Designing a minibinder for a Dokdonella zinc resistance-associated protein

How can a small, highly charged protein cover a helical surface that mixes oily side chains with charged and polar ones? That is the problem posed by this site on the zinc resistance-associated protein from Dokdonella. Nonpolar groups need partners of matching shape, while polar groups taken out of water need new hydrogen bonds or opposite charges.

Target sequence: MKFVDKKLSVGLLVGALMGVGGAGLYAHAGHMDRHGMRAHGRHSTTGSPEELAQRARELGEHVCATINATVDCPVTAISDEAANDLDAMSASFQHGQEQLHDSLTAANFDRAGFARIQAGQASAIEASAIRYMQFLADAAAALSPEQRQMFSRKGHAEQ

Starting binder, 94 residues: SYLEELLEIAEEIRENPDDPEFVREKAKEFARVFVRAFIAGEVDDLDLFELVLLYVEGENVYPDGIELDEEEREEFLRILDEQIEKVREFIAEQ

Predicted complex (target, then binder):
């Protein structure tokens, strides 16, 4: 297996993620909120940068615990970097949310301006999801075959 | 659902595992649908990470689909069958 092929494979995953359109995202179905699906509202926020940063830290800690890496866990730096990148997106995302609110409460509603801000926020959600998926790919690639097997679910071949 | 699309793609690869160009294009399609499943909330983070682990493992064994010896081919098919079973499990949990 060529080293270049591994990097190409990760690049293809990231490239595919970058090709996802900027369509609005409505479902928020995180672990705690899987019953909170809604047809209305502006809750499209499973992928908010702040939420994903926290999820990256938590998943990184869980991976390190699962592979019994009390020191020198290969995922720690990967999860920290992902969380920092996602936190860096949070301020801009929050500013865009404030702009949407201000637009809705303005004396004159500028429909075109609102649509541009909303499209930017949808793109920010998508970019955050892509960064999080890059983290998952990087974390997976950092594990040995034996470490990957520690995540296998036992005895659940149900069909 | 996006999980059903993932299953269909994995099964198409399983039906044509020795065509490297076909496998490569289907793996790209699988990755795209992965993102959609995540954004739609169809899998939780640990289940999604398990699929990513199997995807990365499959890419390591069969990155371009050419020149696999019999042992390498068997390992790729084993991983692919595990991916199919995992996706079926996630569908059943819906």
């Amino acid at each position: 297996m060529k080293f270049v092929d591994k990097k190409l494979s990760v690049g293809l995953l990231v490239g595919a993620l970058m090709g996802v359109g900027g369509a609005g995202l409505y479902a928020h179905a995180g672990h705690m909120d899987r019953h909170g699906m809604r047809a209305h509202g502006r809750h499209s926020t499973t992928g908010s940068p702040e939420e994903l940063a926290q999820r990256a830290r938590e998943l990184g800690e869980h991976v390190c615990a699962t592979i019994n890496a009390t020191v020198d866990c290969p995922v720690t730096a990967i999860s920290d970097e992902a969380a920092n990148d996602l936190d860096a997106m949070s301020a801009s995302f929050q500013h865009g949310q404030e702009q949407l609110h201000d637009s809705l409460t303005a004396a004159n509603f500028d429909r075109a301006g609102f649509a541009r801000i909303q499209a930017g926020q949808a793109s920010a959600i998508e970019a955050s999801a892509i960064r999080y998926m890059q983290f998952l790919a990087d974390a997976a690639a950092a594990l040995s075959p034996e470490q990957r097997q520690m995540f296998s679910r036992k005895g659940h071949a149900e069909q | 659902s996006y999980l059903e699309e993932l299953l269909e793609i994995a099964e198409e690869i399983r039906e044509n595992p020795d065509d490297p160009e076909f496998v490569r294009e289907k793996a790209k399609e699988f990755a795209r649908v992965f993102v959609r499943a995540f954004i739609a909330g169809e899998v939780d983070d640990l289940d999604l990470f398990e699929l990513v682990l199997l995807y990365v493992e499959g890419e390591n064994v069969y990155p371009d689909g050419i020149e696999l010896d019999e042992e390498e081919r068997e390992e790729f098919l084993r991983i692919l069958d595990e991916q199919i079973e995992k996706v079926r499990e996630f569908i059943a949990e819906q």

None of these binders has been made or tested, so all structures and binding effects are predictions. Each step makes one substitution in the binder and compares the result with the reference, meaning the best design so far. The starting binder is the first reference.

Step 1. Problem: Binder Asn60, in helix 3, only grazes target Arg148. What does N60E do? Solution: Predicted affinity is about the same, and the reference stands. Glu60 forms a salt bridge with Arg148, but the binder shifts and its Tyr55 leaves target Leu13. The gain and the loss may offset each other.

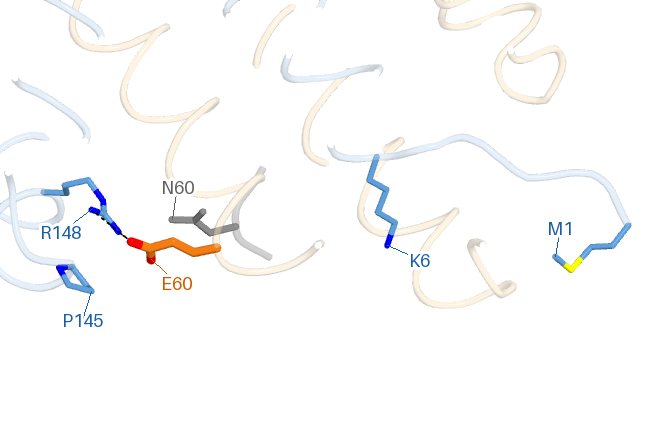
N60E, with the old side chain in gray, the new one in orange, and target Met1, Lys6, Pro145 and Arg148 in blue. Here and below, any dashes link polar atoms that lie close in one sampled model; the text follows the consensus of the predictions, so the two can differ.

Step 2. Problem: Binder Phe90, in helix 4, has no consistent contact with the target. How does F90L compare? Solution: Predicted affinity is much higher, and this variant becomes the reference. The binder shifts, although Leu90 also lacks a steady target partner. Direct contacts do not explain the gain. A smaller, more flexible hydrophobic side chain may let the binder's own helices settle together better.

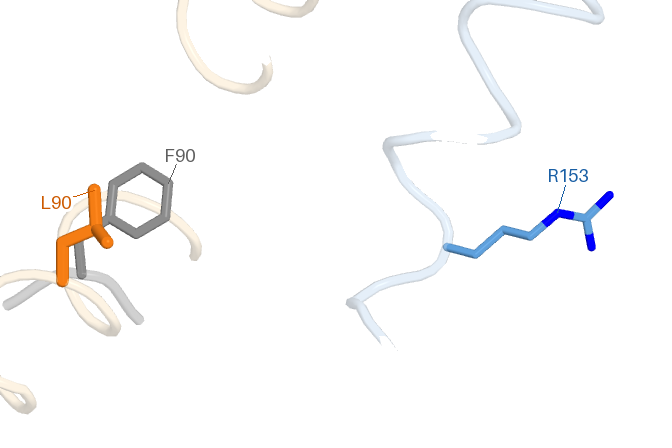
F90L, shown with target Arg153.

Step 3. Problem: Binder Phe49, in helix 3, nestles among target Val63, Leu136, Ala139, Ala140, Leu143 and Phe151. What follows from F49L? Solution: The substitution is predicted to impair binding severely, so Phe49 stays. The binder can no longer be placed on the target with confidence. Leucine is still hydrophobic, but probably lacks the size and flat face needed to fill this broad pocket.

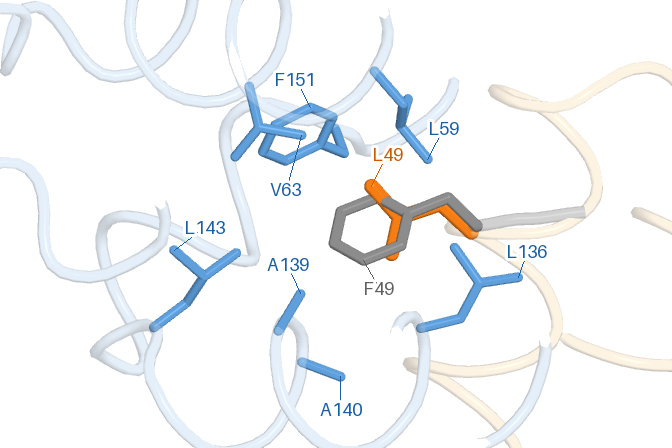
F49L among target Leu59, Val63, Leu136, Ala139, Ala140, Leu143 and Phe151.

Step 4. Problem: Binder Ile39, in helix 2, rests against target Ala129. What is the effect of I39V? Solution: Predicted affinity is lower, and Ile39 is kept. In a shifted pose, Val39 meets target Leu25 and His28 instead. Binder Phe34, Leu53 and Glu57 gain contacts, but binder Phe38 loses target Leu52 and Ala129. Isoleucine's extra carbon may keep this end of the helix seated.

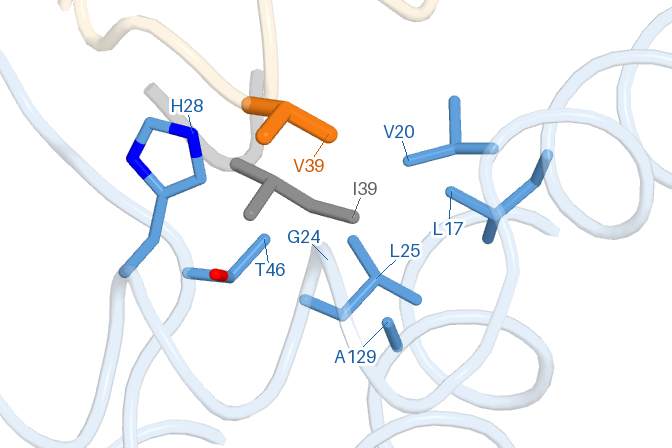
I39V, with target residues including Leu25, His28, Thr46 and Ala129.

Step 5. Problem: Binder Ala27, in helix 2, lies just within reach of target Leu12. How does A27I fare? Solution: It is predicted to impair binding and is not carried forward. Ile27 finds no lasting target contact, the pose shifts, and binder Phe38 leaves target Leu52. The bulky, branched side chain may disturb helix packing that suits alanine.

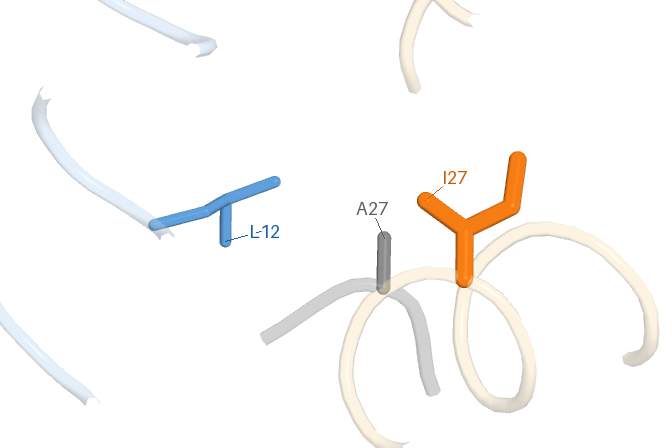
A27I, shown with target Leu12.

Step 6. Problem: Binder Leu48, in helix 3, lies against target Met133 and Leu136. What happens with L48Y? Solution: The variant has lower predicted affinity, so Leu48 remains. Tyr48 touches the same residues, but the binder adopts a different pose. The larger ring and its hydroxyl probably do not fit this nonpolar patch in the original arrangement. Keeping the same neighbors does not guarantee the same fit.

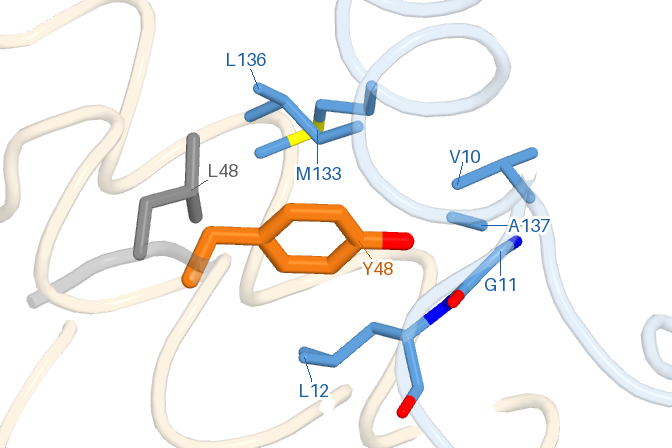
L48Y, with the old binder laid onto the new pose and target residues including Met133, Leu136 and Ala137.

Step 7. Problem: In the reference carrying F90L, binder Asn60 lightly brushes target Lys6. What does N60E do here? Solution: It is predicted to improve binding, making N60E+F90L the reference. Glu60 lies against Lys6 and forms a salt bridge with target Arg148. Binder Val52, Glu57 and Pro63 gain contacts, while binder Lys28 and Phe38 lose some. The same bridge forms in step 1 without a net benefit, so its value seems to depend on how the rest of the binder sits.

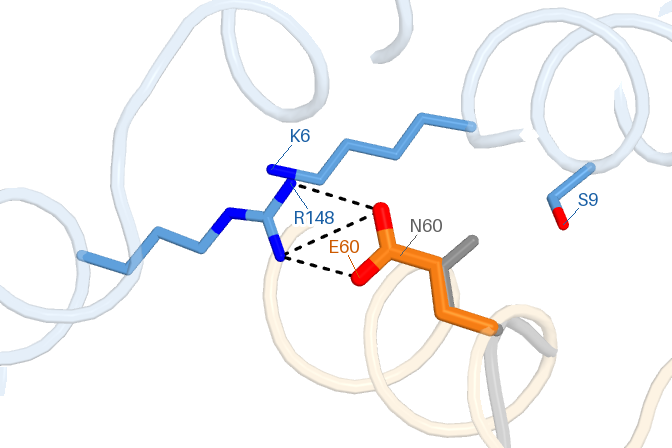
N60E, with the old binder laid onto the new pose and target Lys6, Ser9 and Arg148.

Step 8. Problem: Binder Phe49 now touches target Leu59 as well as its partners from step 3. How does F49V compare? Solution: Predicted affinity is far lower, and the reference is unchanged. No reliable pose emerges. As with leucine, the likely cause is that a smaller aliphatic side chain leaves too much of the pocket empty.

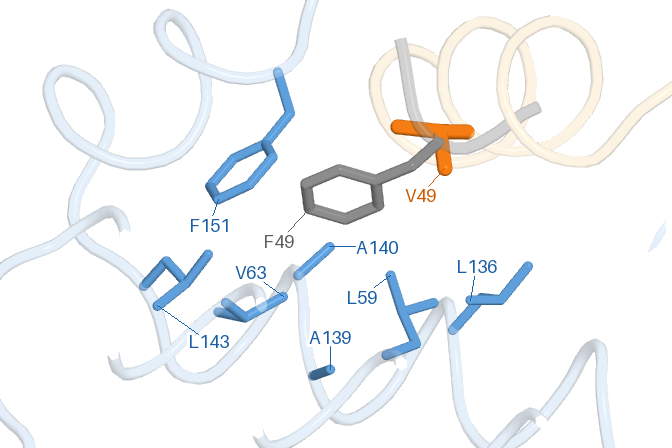
F49V among target Leu59, Val63, Leu136, Ala139, Ala140, Leu143 and Phe151.

Step 9. Problem: Binder Leu53, in helix 3, contacts target Ala140, Arg148 and Phe151. What comes of L53I? Solution: Predicted affinity is higher, and L53I+N60E+F90L becomes the reference. Ile53 keeps the same partners. Binder Arg36 and Glu50 now reach target Leu25 and Ser152, respectively, and binder Glu59 hydrogen-bonds to the backbone of target Leu13. Binder Leu46, Leu48 and Phe49 give up some packing. Moving the branch nearer the backbone may give a shape that better suits the interface as a whole.

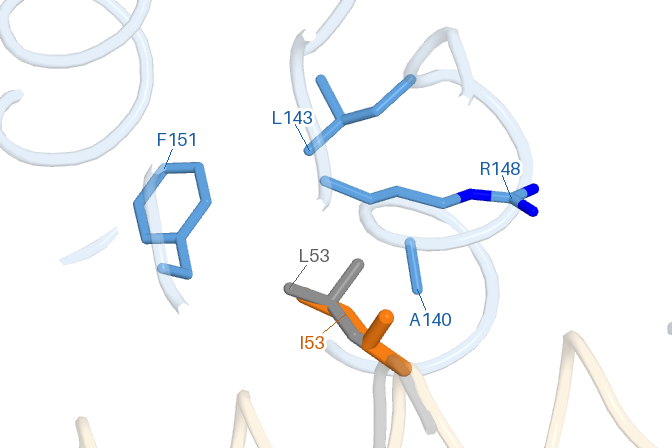
L53I, shown with target Ala140, Leu143, Arg148 and Phe151.

Step 10. Problem: Binder Ile66 sits in a loop without a regular target partner. What does I66M do? Solution: Predicted affinity is essentially unchanged, so Ile66 stays. Met66 does not engage the target either. Contacts made by binder Tyr2, Arg36 and Glu59 disappear, which suggests that they contribute little.

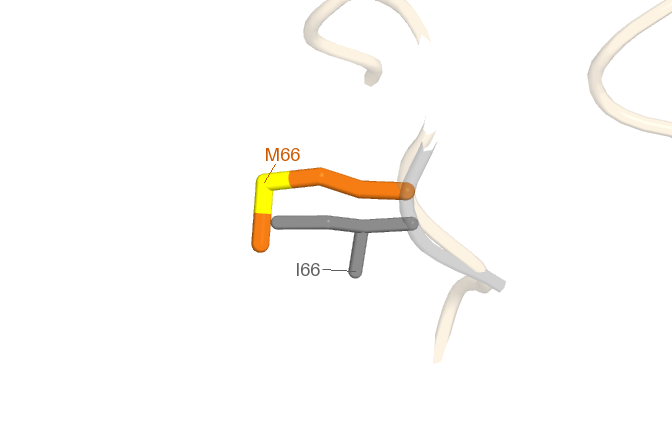
I66M, with the old binder laid onto the new pose and no target residue close enough to draw.

Step 11. Problem: Binder Glu82, in helix 4, makes no sustained target contact. How does E82D fare? Solution: There is no clear change in predicted affinity, and the reference holds. Asp82 keeps the charge and likewise has no target partner. The pose shifts and binder Tyr2, Lys28 and Arg32 lose their contacts with target His28, Ala16 and Val20, so this part of the interface appears to tolerate some movement.

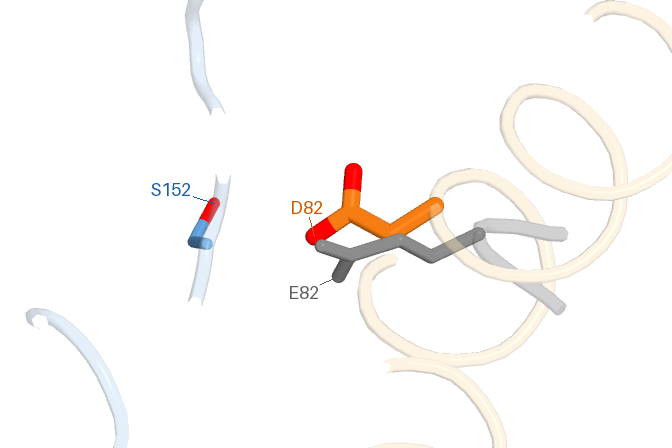
E82D, shown with target Ser152.

Step 12. Problem: Binder Ala40, in helix 2, has no stable contact with the target. What is the effect of A40E? Solution: Predicted affinity stays about level, and Ala40 is retained. Glu40 skims target Leu25, Ser44 and Thr45, while binder Tyr2 loses its hydrogen bond to target His28. The added carboxylate probably remains mostly in water.

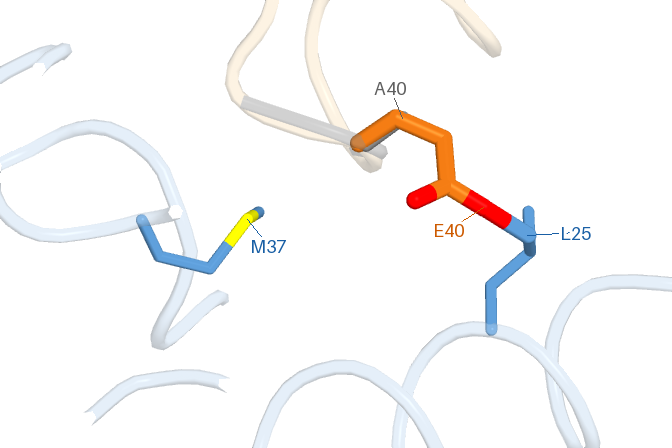
A40E, with the old binder laid onto the new pose and target Leu25 and Met37.

Step 13. Problem: Binder Glu93, in helix 4, forms a salt bridge with target Arg153. What follows from E93M? Solution: It is predicted to leave binding much as it is, and the reference stays. Met93 has no steady target contact, and interactions of binder Tyr2 and Arg36 also lapse. A salt bridge near the end of a chain may be worth little because water competes for both charges.

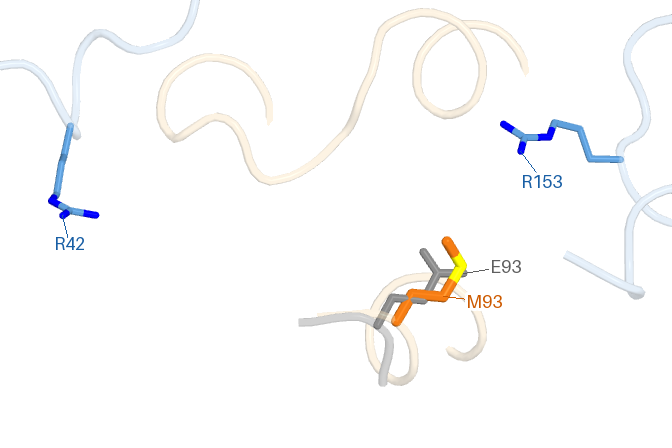
E93M, shown with target Arg42 and Arg153.

Step 14. Problem: Binder Glu42, in the loop between helices 2 and 3, grazes target His35. What happens with E42Q? Solution: Predicted affinity hardly moves, so Glu42 is kept. Gln42 makes no persistent target contact. Glutamine is similar in size and still polar, which suggests that the negative charge itself is dispensable.

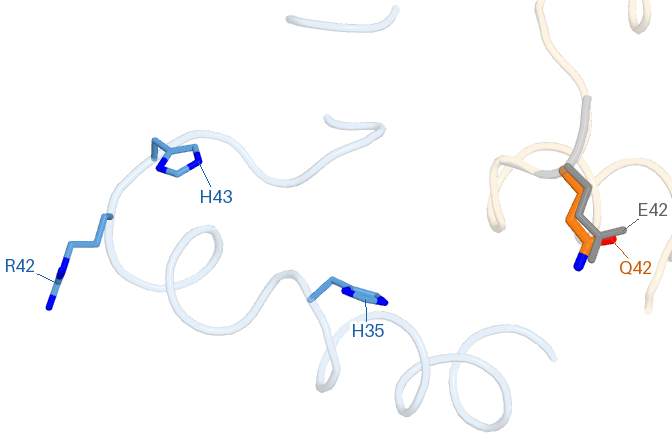
E42Q, shown with target His35, Arg42 and His43.

Step 15. Problem: Binder Leu90, in helix 4, has no regular partner on the target. How does L90Q compare? Solution: Predicted affinity is much lower, and Leu90 remains. Gln90 has no such partner either, but the pose shifts and binder Tyr2, Lys28 and Arg32 lose contacts. The same losses are tolerated in step 11, so they do not explain the result. Together with step 2, this suggests that the binder's own packing needs a medium-sized hydrophobic residue here.

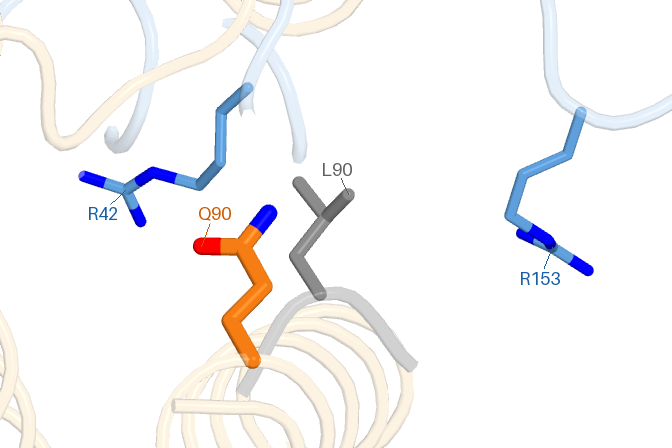
L90Q, shown with target Arg42 and Arg153.

Step 16. Problem: Binder Tyr55, in helix 3, leans on target Leu13. What does Y55T do? Solution: The two designs have similar predicted affinity, and the reference is retained. Thr55 loses that contact, and binder Glu59 loses its hydrogen bond to the Leu13 backbone. Unlike the ring of binder Phe49, this one appears to add little.

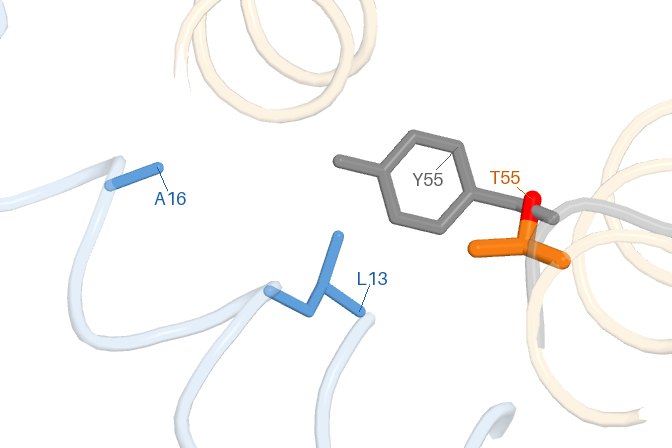
Y55T, shown with target Leu13 and Ala16.

Step 17. Problem: Binder Glu50, in helix 3, sits against target Ser152. What comes of E50R? Solution: The charge reversal is predicted to impair binding greatly and is dropped. Arg50 touches target Phe151 and hydrogen-bonds to its backbone. As the pose shifts, binder Phe38, Leu46 and Phe49 gain contacts and binder Tyr2 loses its hydrogen bond. These contacts hardly account for the outcome. One possibility is that a positive charge is unfavorable near target Arg148 and Arg153.

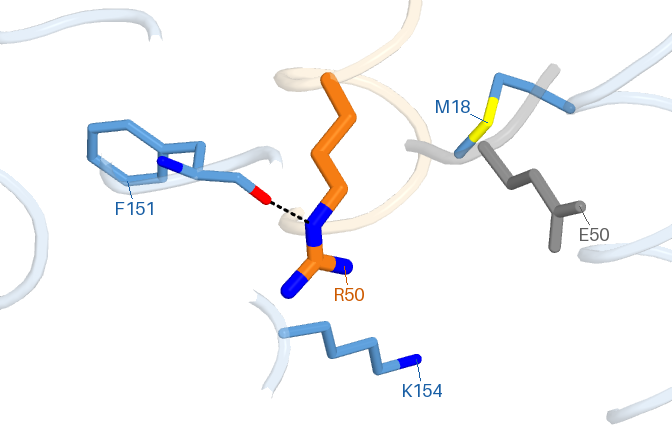
E50R, with the old binder laid onto the new pose and target Met18, Phe151 and Lys154.

Step 18. Problem: Binder Glu42 still makes only a glancing contact with target His35. How does E42M fare? Solution: Predicted affinity is far lower, so Glu42 stays. The binder takes a different pose, in which the backbone of Met42 hydrogen-bonds to target His28. Since glutamine is tolerated, loss of charge is an unlikely cause. A hydrophobic side chain in this loop may instead favor a poorer arrangement.

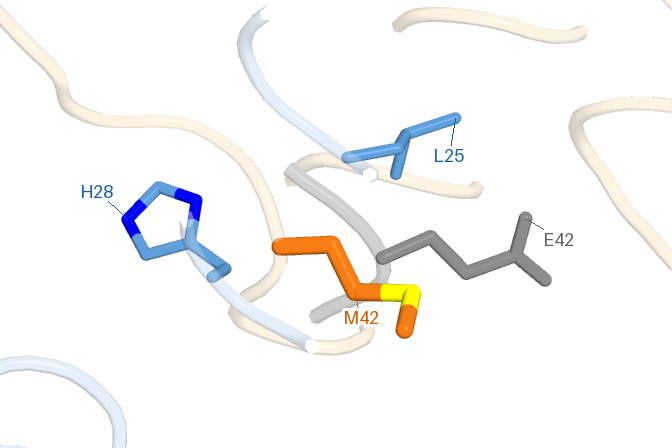
E42M, with the old binder laid onto the new pose and target Leu25 and His28.

The best design in the series is L53I+N60E+F90L. Its predicted affinity is much higher than that of the starting binder, and its interface is modelled with confidence.

Final sequence: SYLEELLEIAEEIRENPDDPEFVREKAKEFARVFVRAFIAGEVDDLDLFELVILYVEGEEVYPDGIELDEEEREEFLRILDEQIEKVRELIAEQ

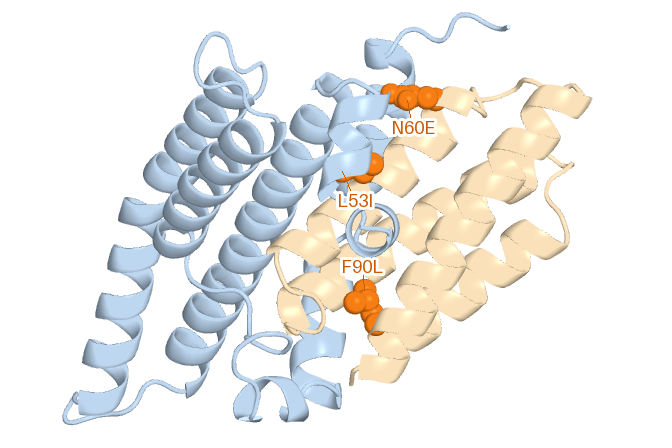
The whole final complex, with the target in pale blue, the binder in pale orange and the side chains changed by L53I+N60E+F90L as orange spheres.

What does this target want from a binder? The predictions favor a closely fitted hydrophobic face on binder helices 2 and 3. On helix 3, they call for the large aromatic Phe49 in the pocket around target Leu136, Leu143 and Phe151, flanked by leucine at binder position 48 and isoleucine at 53. On helix 2, they prefer Ile39 to valine near target Ala129. Binder Val35, Phe38, Val52 and Val56 complete the modelled face, though none is varied here.

Around that face, the predictions favor binder Glu60 opposite target Arg148, at least once Leu90 is present, and glutamate over arginine at binder position 50. They also favor a polar residue at binder position 42 and leucine at 90, although neither makes much contact with the target. Binder positions 40, 55, 66, 82 and 93 tolerate the substitutions tried. The changes to avoid, on these predictions, are shrinking Phe49 or Ile39, adding bulk at 27 or 48, and placing arginine at 50, methionine at 42, or glutamine or phenylalanine at 90.